Researcher: A valine sits midway along a short loop between two helices in our target, the tail fiber component of prophage CP-933T from Escherichia coli. The binder is a nanobody, and numbering runs sequentially along each chain, with no antibody scheme.

The target sequence is: MGQFGDSIQRTQGAIKNLERQARSFERARDAVSKADAGIVKARRQLNALNQLQRTGTVLSEKQQKLMQQLSTRLNA

The starting nanobody is: EVQLVESGGGLVQAGGSLRLSCAASGFDFSESSMTWYRQAPGKEREWVAAINDRGSTRYADSVKGRFTISRDNSKNTVYLQMNSLKPEDTAVYYCNVNELGDDGEIHSYWGQGTQVTVSS

How do they meet?

Modeller: All structures and binding effects here are computed predictions, not experimental findings. That valine is V58, in the target loop from G56 to S60. The nanobody's CDR1, CDR2 and nearby framework hold the loop and reach the target's E61 and K62 just beyond it. CDR3 lies along the preceding helix, against the target's A48, L49 and L52. Each step changes the baseline, meaning the best design so far.

Researcher: The first step is S56→G in CDR2, where the serine only grazes the target's V58. Is predicted binding enhanced?

Modeller: No, it is essentially unaltered, so the baseline stays. Glycine grazes V58 too, which suggests the serine side chain contributes little.

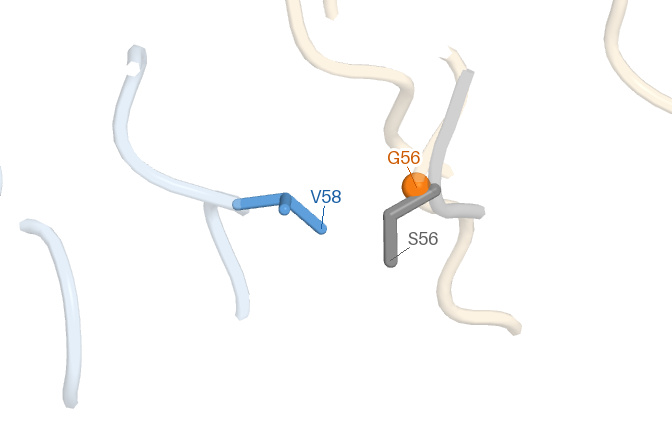
S56→G beside the target's V58, with the old side chain gray, the new one orange and target residues blue. Throughout, dashed lines are the polar contacts of just the one model drawn; a bond that most other predictions lack is treated as absent in the text.

Researcher: Next come E31→Q, T35→H and D103→E together. E31 forms a salt bridge with the target's K62, T35 hydrogen-bonds to its T57, and D103 brushes its K41. Is this a stronger or weaker binder in the model?

Modeller: Weaker, and it is dropped. No reliable pose emerges, so the new contacts are unknown. Glutamine gives up the charge and histidine might crowd the loop, but no single change can be blamed.

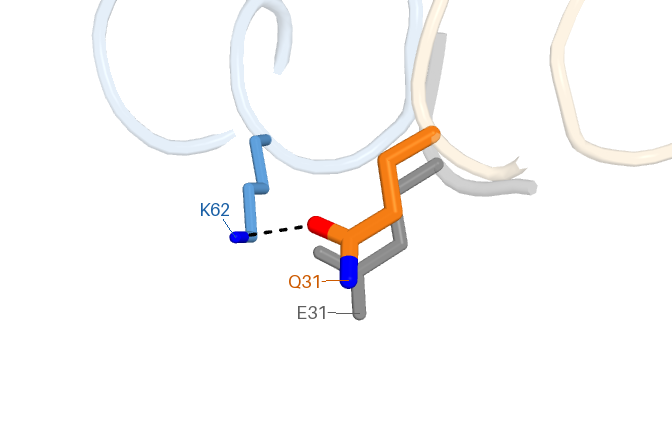
E31→Q, shown with the target's K62.

Researcher: Take S33→M, N52→D and E105→D. S33 hydrogen-bonds to the target backbone at V58 and S60. N52 rests on the target's V58 and bonds to its L59 backbone, while E105 pairs with its R44. How would you classify the predicted effect?

Modeller: Strongly affinity-reducing, so the baseline stands. The complex cannot be placed with confidence. Methionine and charged aspartate both lack the side-chain hydrogen-bond donors they replace, which may matter, though the three effects are entangled.

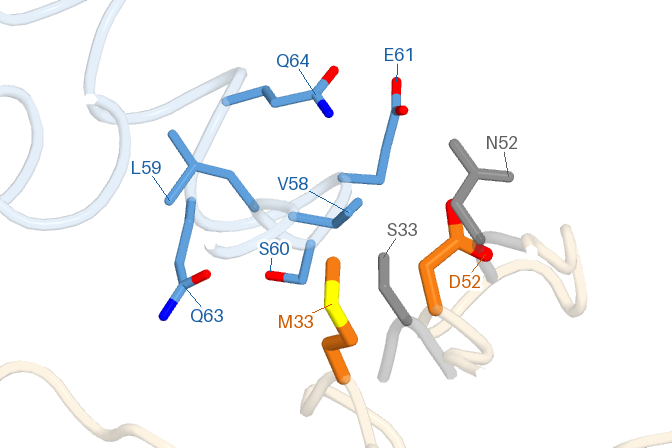
S33→M and N52→D with the target's V58, L59, S60 and neighbors.

Researcher: G101→T changes a CDR3 glycine that has no lasting target contact. Is it predicted to strengthen or weaken binding?

Modeller: To strengthen it, and this becomes the baseline. Threonine only brushes the target's Q45, but the binder's D102 gains a backbone hydrogen bond to Q45, while its N98 loses one to the target's Q63. The contacts alone hardly explain the gain. Replacing a flexible glycine may steady CDR3.

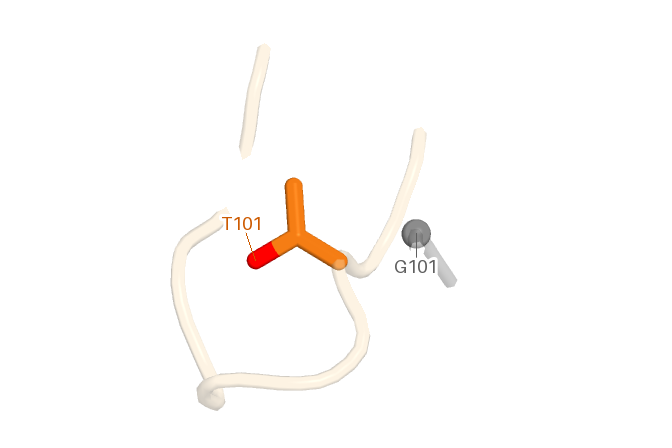
G101→T, with no target residue close enough to be drawn.

Researcher: E31→D shortens the CDR1 acid that pairs with the target's K62. Does the model show enhanced binding?

Modeller: No, it is essentially unaltered, and E31 stays. Aspartate makes the same salt bridge, probably because the long, flexible lysine can meet either acid.

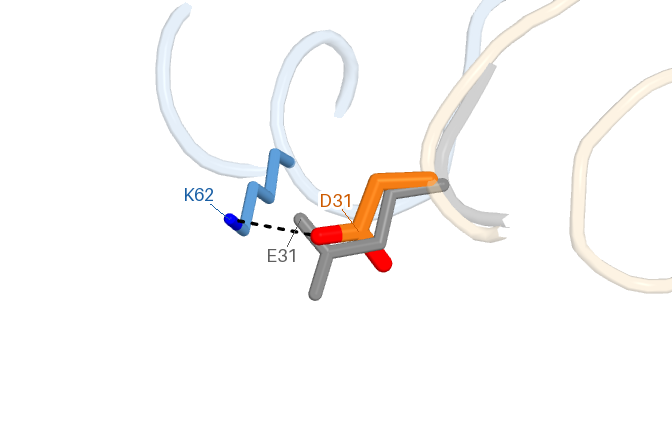
E31→D next to the target's K62.

Researcher: L100→V alters a CDR3 leucine now resting on the target's L49. Is the predicted binding stronger or weaker?

Modeller: Neither, about on par, so the baseline keeps leucine. Valine sits against the target's A48 and L52 instead, and the binder's D102 loses its bond to the target's Q45. This nonpolar helix face seems to accept either side chain.

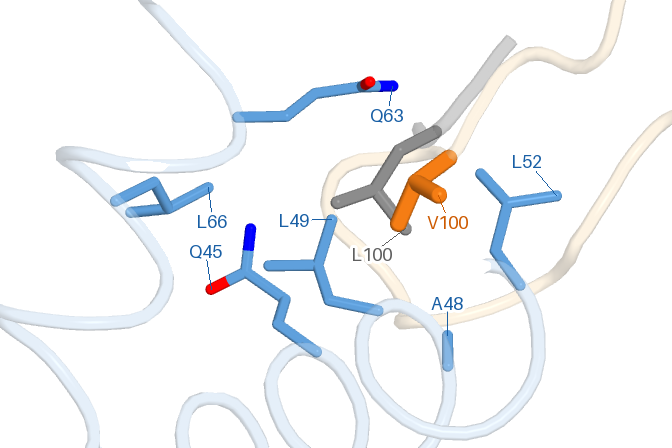
L100→V among target residues including A48, L49 and L52.

Researcher: G104→D replaces a CDR3 glycine lying lightly against the target's R44, Q45 and A48. Is its computed effect affinity-enhancing, affinity-reducing or neutral?

Modeller: Affinity-reducing, and glycine stays. Aspartate only skims the target's K41 and Q45, forming no salt bridge despite the positive charges nearby. The binder's L100 leaves the target's L49, and D102 again loses its bond to Q45. A side chain here may disturb how CDR3 sits on the helix.

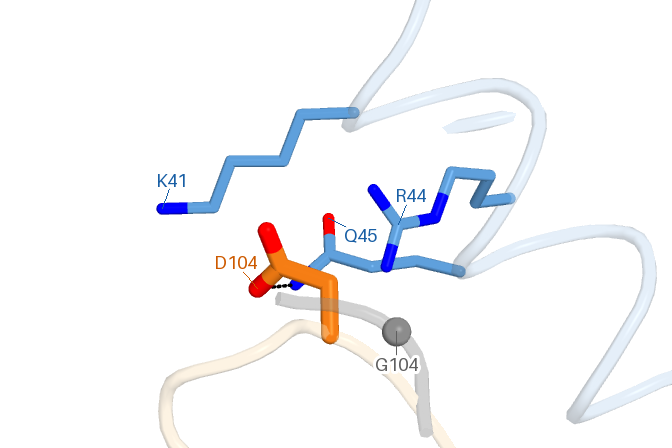
G104→D near the target's K41, R44 and Q45.

Researcher: S56→F puts an aromatic ring where serine grazes the target's V58. Should we expect it to strengthen or weaken binding?

Modeller: Neither. Predicted binding stays about the same, and so does the baseline. Even phenylalanine makes only glancing contact with V58. Together with the glycine result, that suggests a position on the rim of the interface.

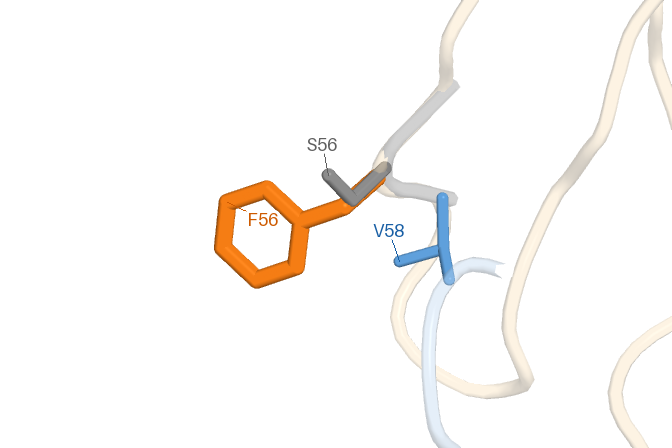
S56→F beside the target's V58.

Researcher: R54→N replaces a CDR2 arginine that lies against the target's E61 and forms a salt bridge with it. Is modelled binding enhanced?

Modeller: No, it is essentially unaltered, and arginine remains. Asparagine hydrogen-bonds to E61 and still lies against it, and the binder's D53 now does some packing there too. The positive charge appears dispensable, as it often is in solvent-exposed ion pairs.

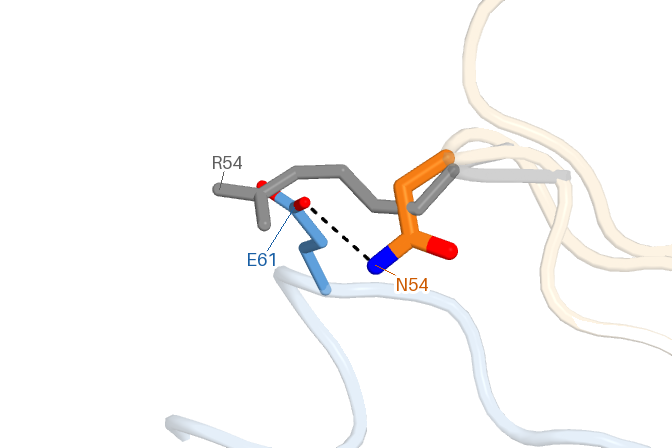
R54→N with the target's E61.

Researcher: A50→S adds a hydroxyl to a CDR2 alanine that sits against the target's T57. Is the variant expected to bind more strongly or more weakly?

Modeller: More strongly, and it is the new baseline. Serine keeps the T57 contact, also meets the target's V58, and hydrogen-bonds to the V58 backbone. Loops leave backbone groups unpaired that a helix would satisfy internally, and a small hydroxyl probably supplies a partner with little added bulk.

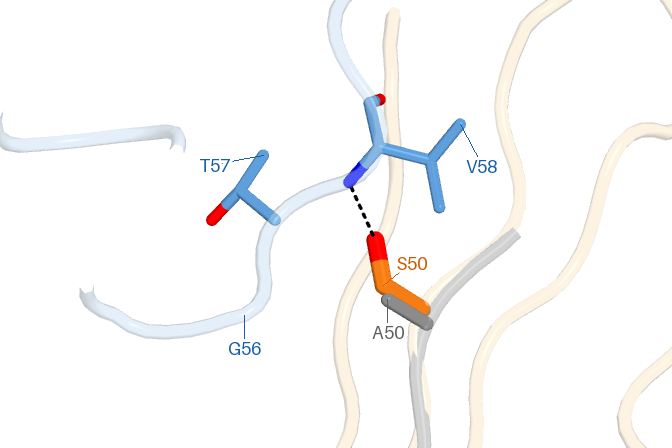
A50→S against the target's G56, T57 and V58.

Researcher: Now N52→S, D53→E and T101→H. N52 holds the target's V58 and L59 backbone. D53 lies on the target's S60 and bonds to its E61 backbone, close to that residue's like charge. T101 brushes the target's Q45. Which class does the prediction fall in?

Modeller: Strongly affinity-reducing, so none is kept. Serine still touches V58 but misses the L59 bond, glutamate repeats the aspartate's contacts, and histidine finds no steady partner. CDR3 shifts, gaining contacts with the target's K41, Q63 and L66, while the binder's L100 leaves L49 and its I106 leaves A48 and L52. Either the missing bond or the looser helix packing could contribute.

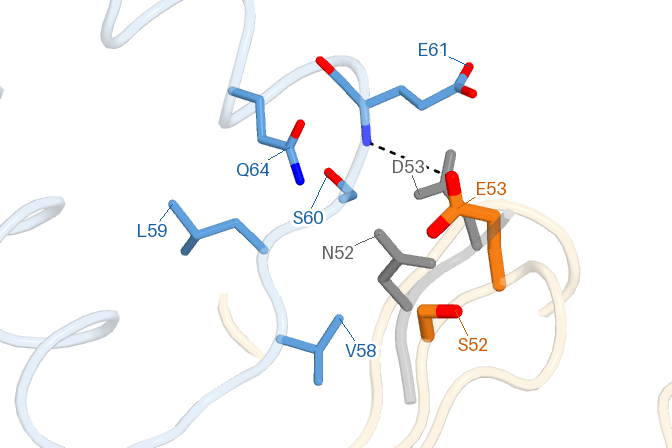
N52→S and D53→E with the target's V58, L59, S60, E61 and Q64.

Researcher: Consider E31→M, R58→D and N98→F. E31 pairs with the target's K62. The binder's R58 covers the target's G56 and V58 and hydrogen-bonds to the G56 backbone, and N98 rests on the target's L52. Are these predicted to strengthen or weaken binding?

Modeller: To weaken it greatly, leaving the baseline as it is. There is no trustworthy pose to inspect. Losing an acid, swapping a long donor for a short acceptor and adding a bulky ring are all plausible causes, and this step cannot separate them.

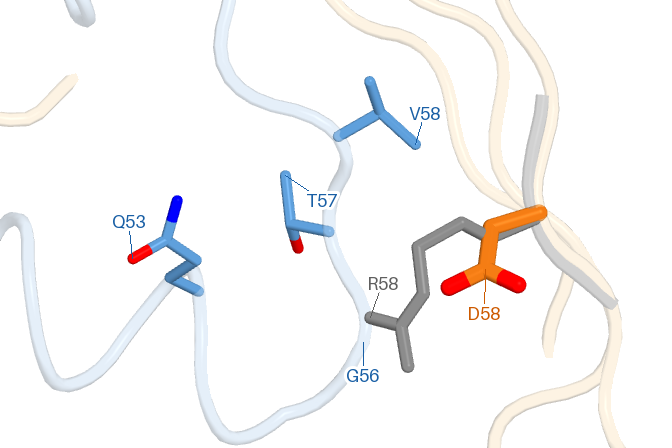
R58→D, with the variant laid onto the earlier design's pose, near the target's Q53, G56, T57 and V58.

Researcher: S50→T adds a methyl group to the serine that touches the target's T57 and V58 and bonds to the V58 backbone. Is binding predicted to be enhanced?

Modeller: No, diminished, and serine stays. Threonine touches both residues, but the hydrogen bond is gone. Its methyl likely keeps the hydroxyl from lining up in a tight space.

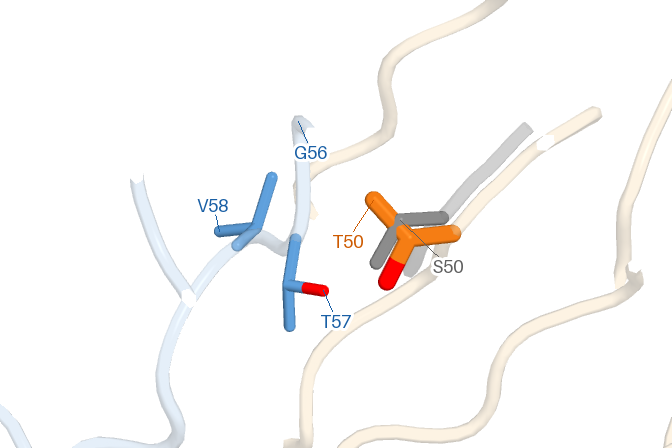
S50→T with the target's G56, T57 and V58.

Researcher: S50→I puts a hydrocarbon side chain in place of that same hydrogen-bonding serine. Is it a stronger or weaker binder by prediction?

Modeller: Far weaker, with no dependable pose, and it is set aside. Isoleucine is larger still and cannot hydrogen-bond. The series suggests a cramped spot where alanine fits, serine fits and bonds, and branched side chains get in the way.

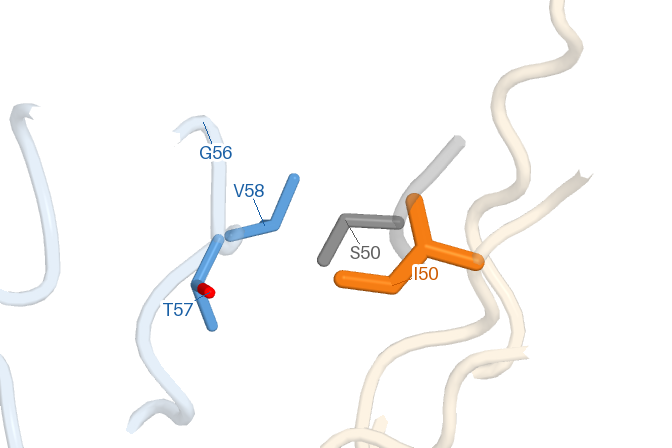
S50→I by the target's G56, T57 and V58.

Researcher: R54→L, L100→V and D102→E come together. R54 pairs with the target's E61, L100 rests on its L49, and D102 makes a backbone hydrogen bond with its Q45. How does the model classify this variant?

Modeller: Affinity-enhancing, and all three changes enter the baseline. Leucine lies against E61 without a salt bridge, valine covers the target's A48 and L49, and glutamate only grazes its K41 and Q45. The binder's I106 also reaches the target's Q51. Better helix packing may help, but L100→V alone was neutral earlier, so the credit belongs to the combination.

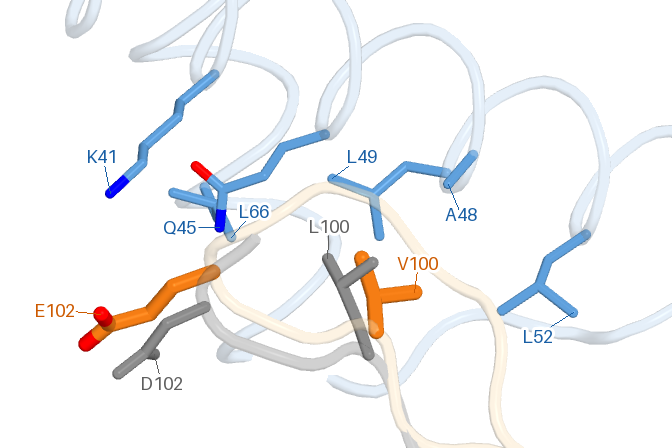
L100→V and D102→E with target residues including K41, Q45, A48 and L49.

Researcher: N52→V, on its own, replaces the asparagine that rests on the target's V58 and bonds to its L59 backbone. Is it predicted to strengthen or weaken binding?

Modeller: To weaken it greatly, so asparagine stays. Valine keeps the V58 contact but cannot make the bond. The binder's S50 also loses its T57 contact and V58 bond, and its W47 leaves the target's G56. New contacts with the target's S60, E61 and Q63 do not compensate. The asparagine amide apparently helps seat the whole loop, consistent with the earlier variants lacking it.

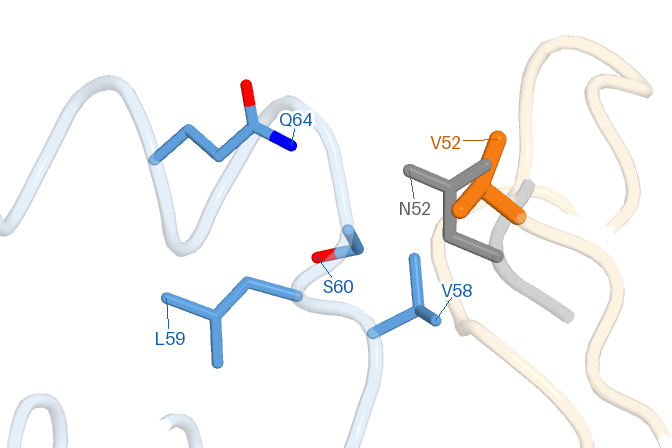
N52→V with the target's V58, L59, S60 and Q64.

Researcher: What about N52→F, S56→L and D103→Y? N52 has those same loop contacts, S56 grazes the target's V58, and D103 skims its K41 and R44. Is computed binding enhanced?

Modeller: No, sharply diminished, and the baseline holds. The pose is too uncertain to read. Losing N52 is the natural suspect, since position 56 tolerated both small and large residues, but the tyrosine's part is unknown.

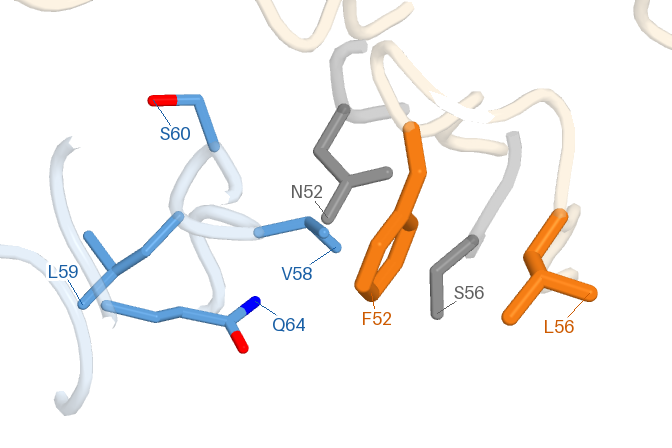
N52→F and S56→L near the target's V58, L59, S60 and Q64.

Researcher: G104→Q puts a neutral side chain where glycine lightly touches the target's R44, Q45 and A48. Is the modelled binder stronger or weaker?

Modeller: Weaker, and it is not kept. Glutamine lands on the target's L66, on the other helix. The binder's V100 leaves the target's A48, its S50 stops packing on V58, and its S33 trades the hydrogen bond to S60 for simple contact. Contacts appear at the target's T57 and Q63. As aspartate also fared worse, glycine's small size or backbone freedom probably matters.

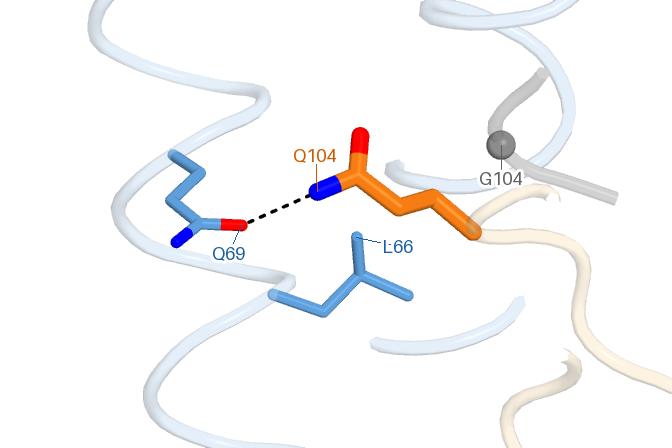
G104→Q, with the old binder laid onto the new pose, beside the target's L66 and Q69.

Researcher: Which design comes out best overall?

Modeller: The one carrying A50→S, R54→L, L100→V, G101→T and D102→E. It is predicted to bind far better than the start, and its modelled interface is moderately confident.

Its sequence is: EVQLVESGGGLVQAGGSLRLSCAASGFDFSESSMTWYRQAPGKEREWVASINDLGSTRYADSVKGRFTISRDNSKNTVYLQMNSLKPEDTAVYYCNVNEVTEDGEIHSYWGQGTQVTVSS

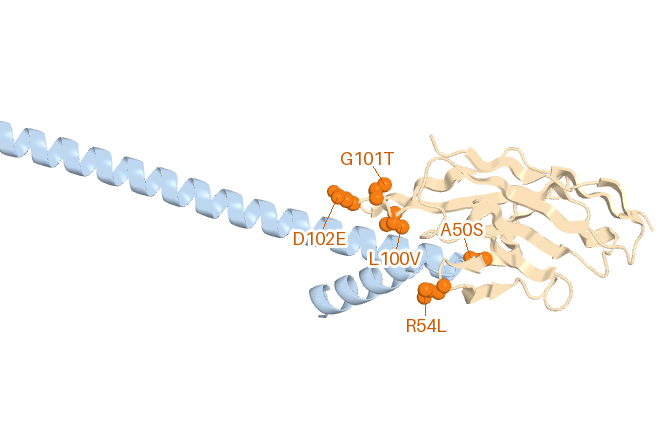
The whole final complex, with the target pale blue, the binder pale orange and side chains that differ from the start as orange spheres.

Researcher: So what does this target want from a binder?

Modeller: The predictions favor hydrogen bonds to the backbone of the target's loop. On the binder, serine at 50 and asparagine at 52 have the clearest support. S33, D53 and R58 also bond to the backbone in and beside the loop, though none is tested alone. Along the target's helix, the predictions favor nonpolar side chains such as the binder's V100 and I106 over A48, L49 and L52, with threonine preferred to glycine at binder position 101.

Elsewhere the binder has more freedom. Either acid at 31 pairs with the target's K62, position 54 needs no positive charge, and 56 accepts glycine or phenylalanine. The predictions argue against branched side chains at 50, against giving up the amide at 52, and against replacing the glycine at 104.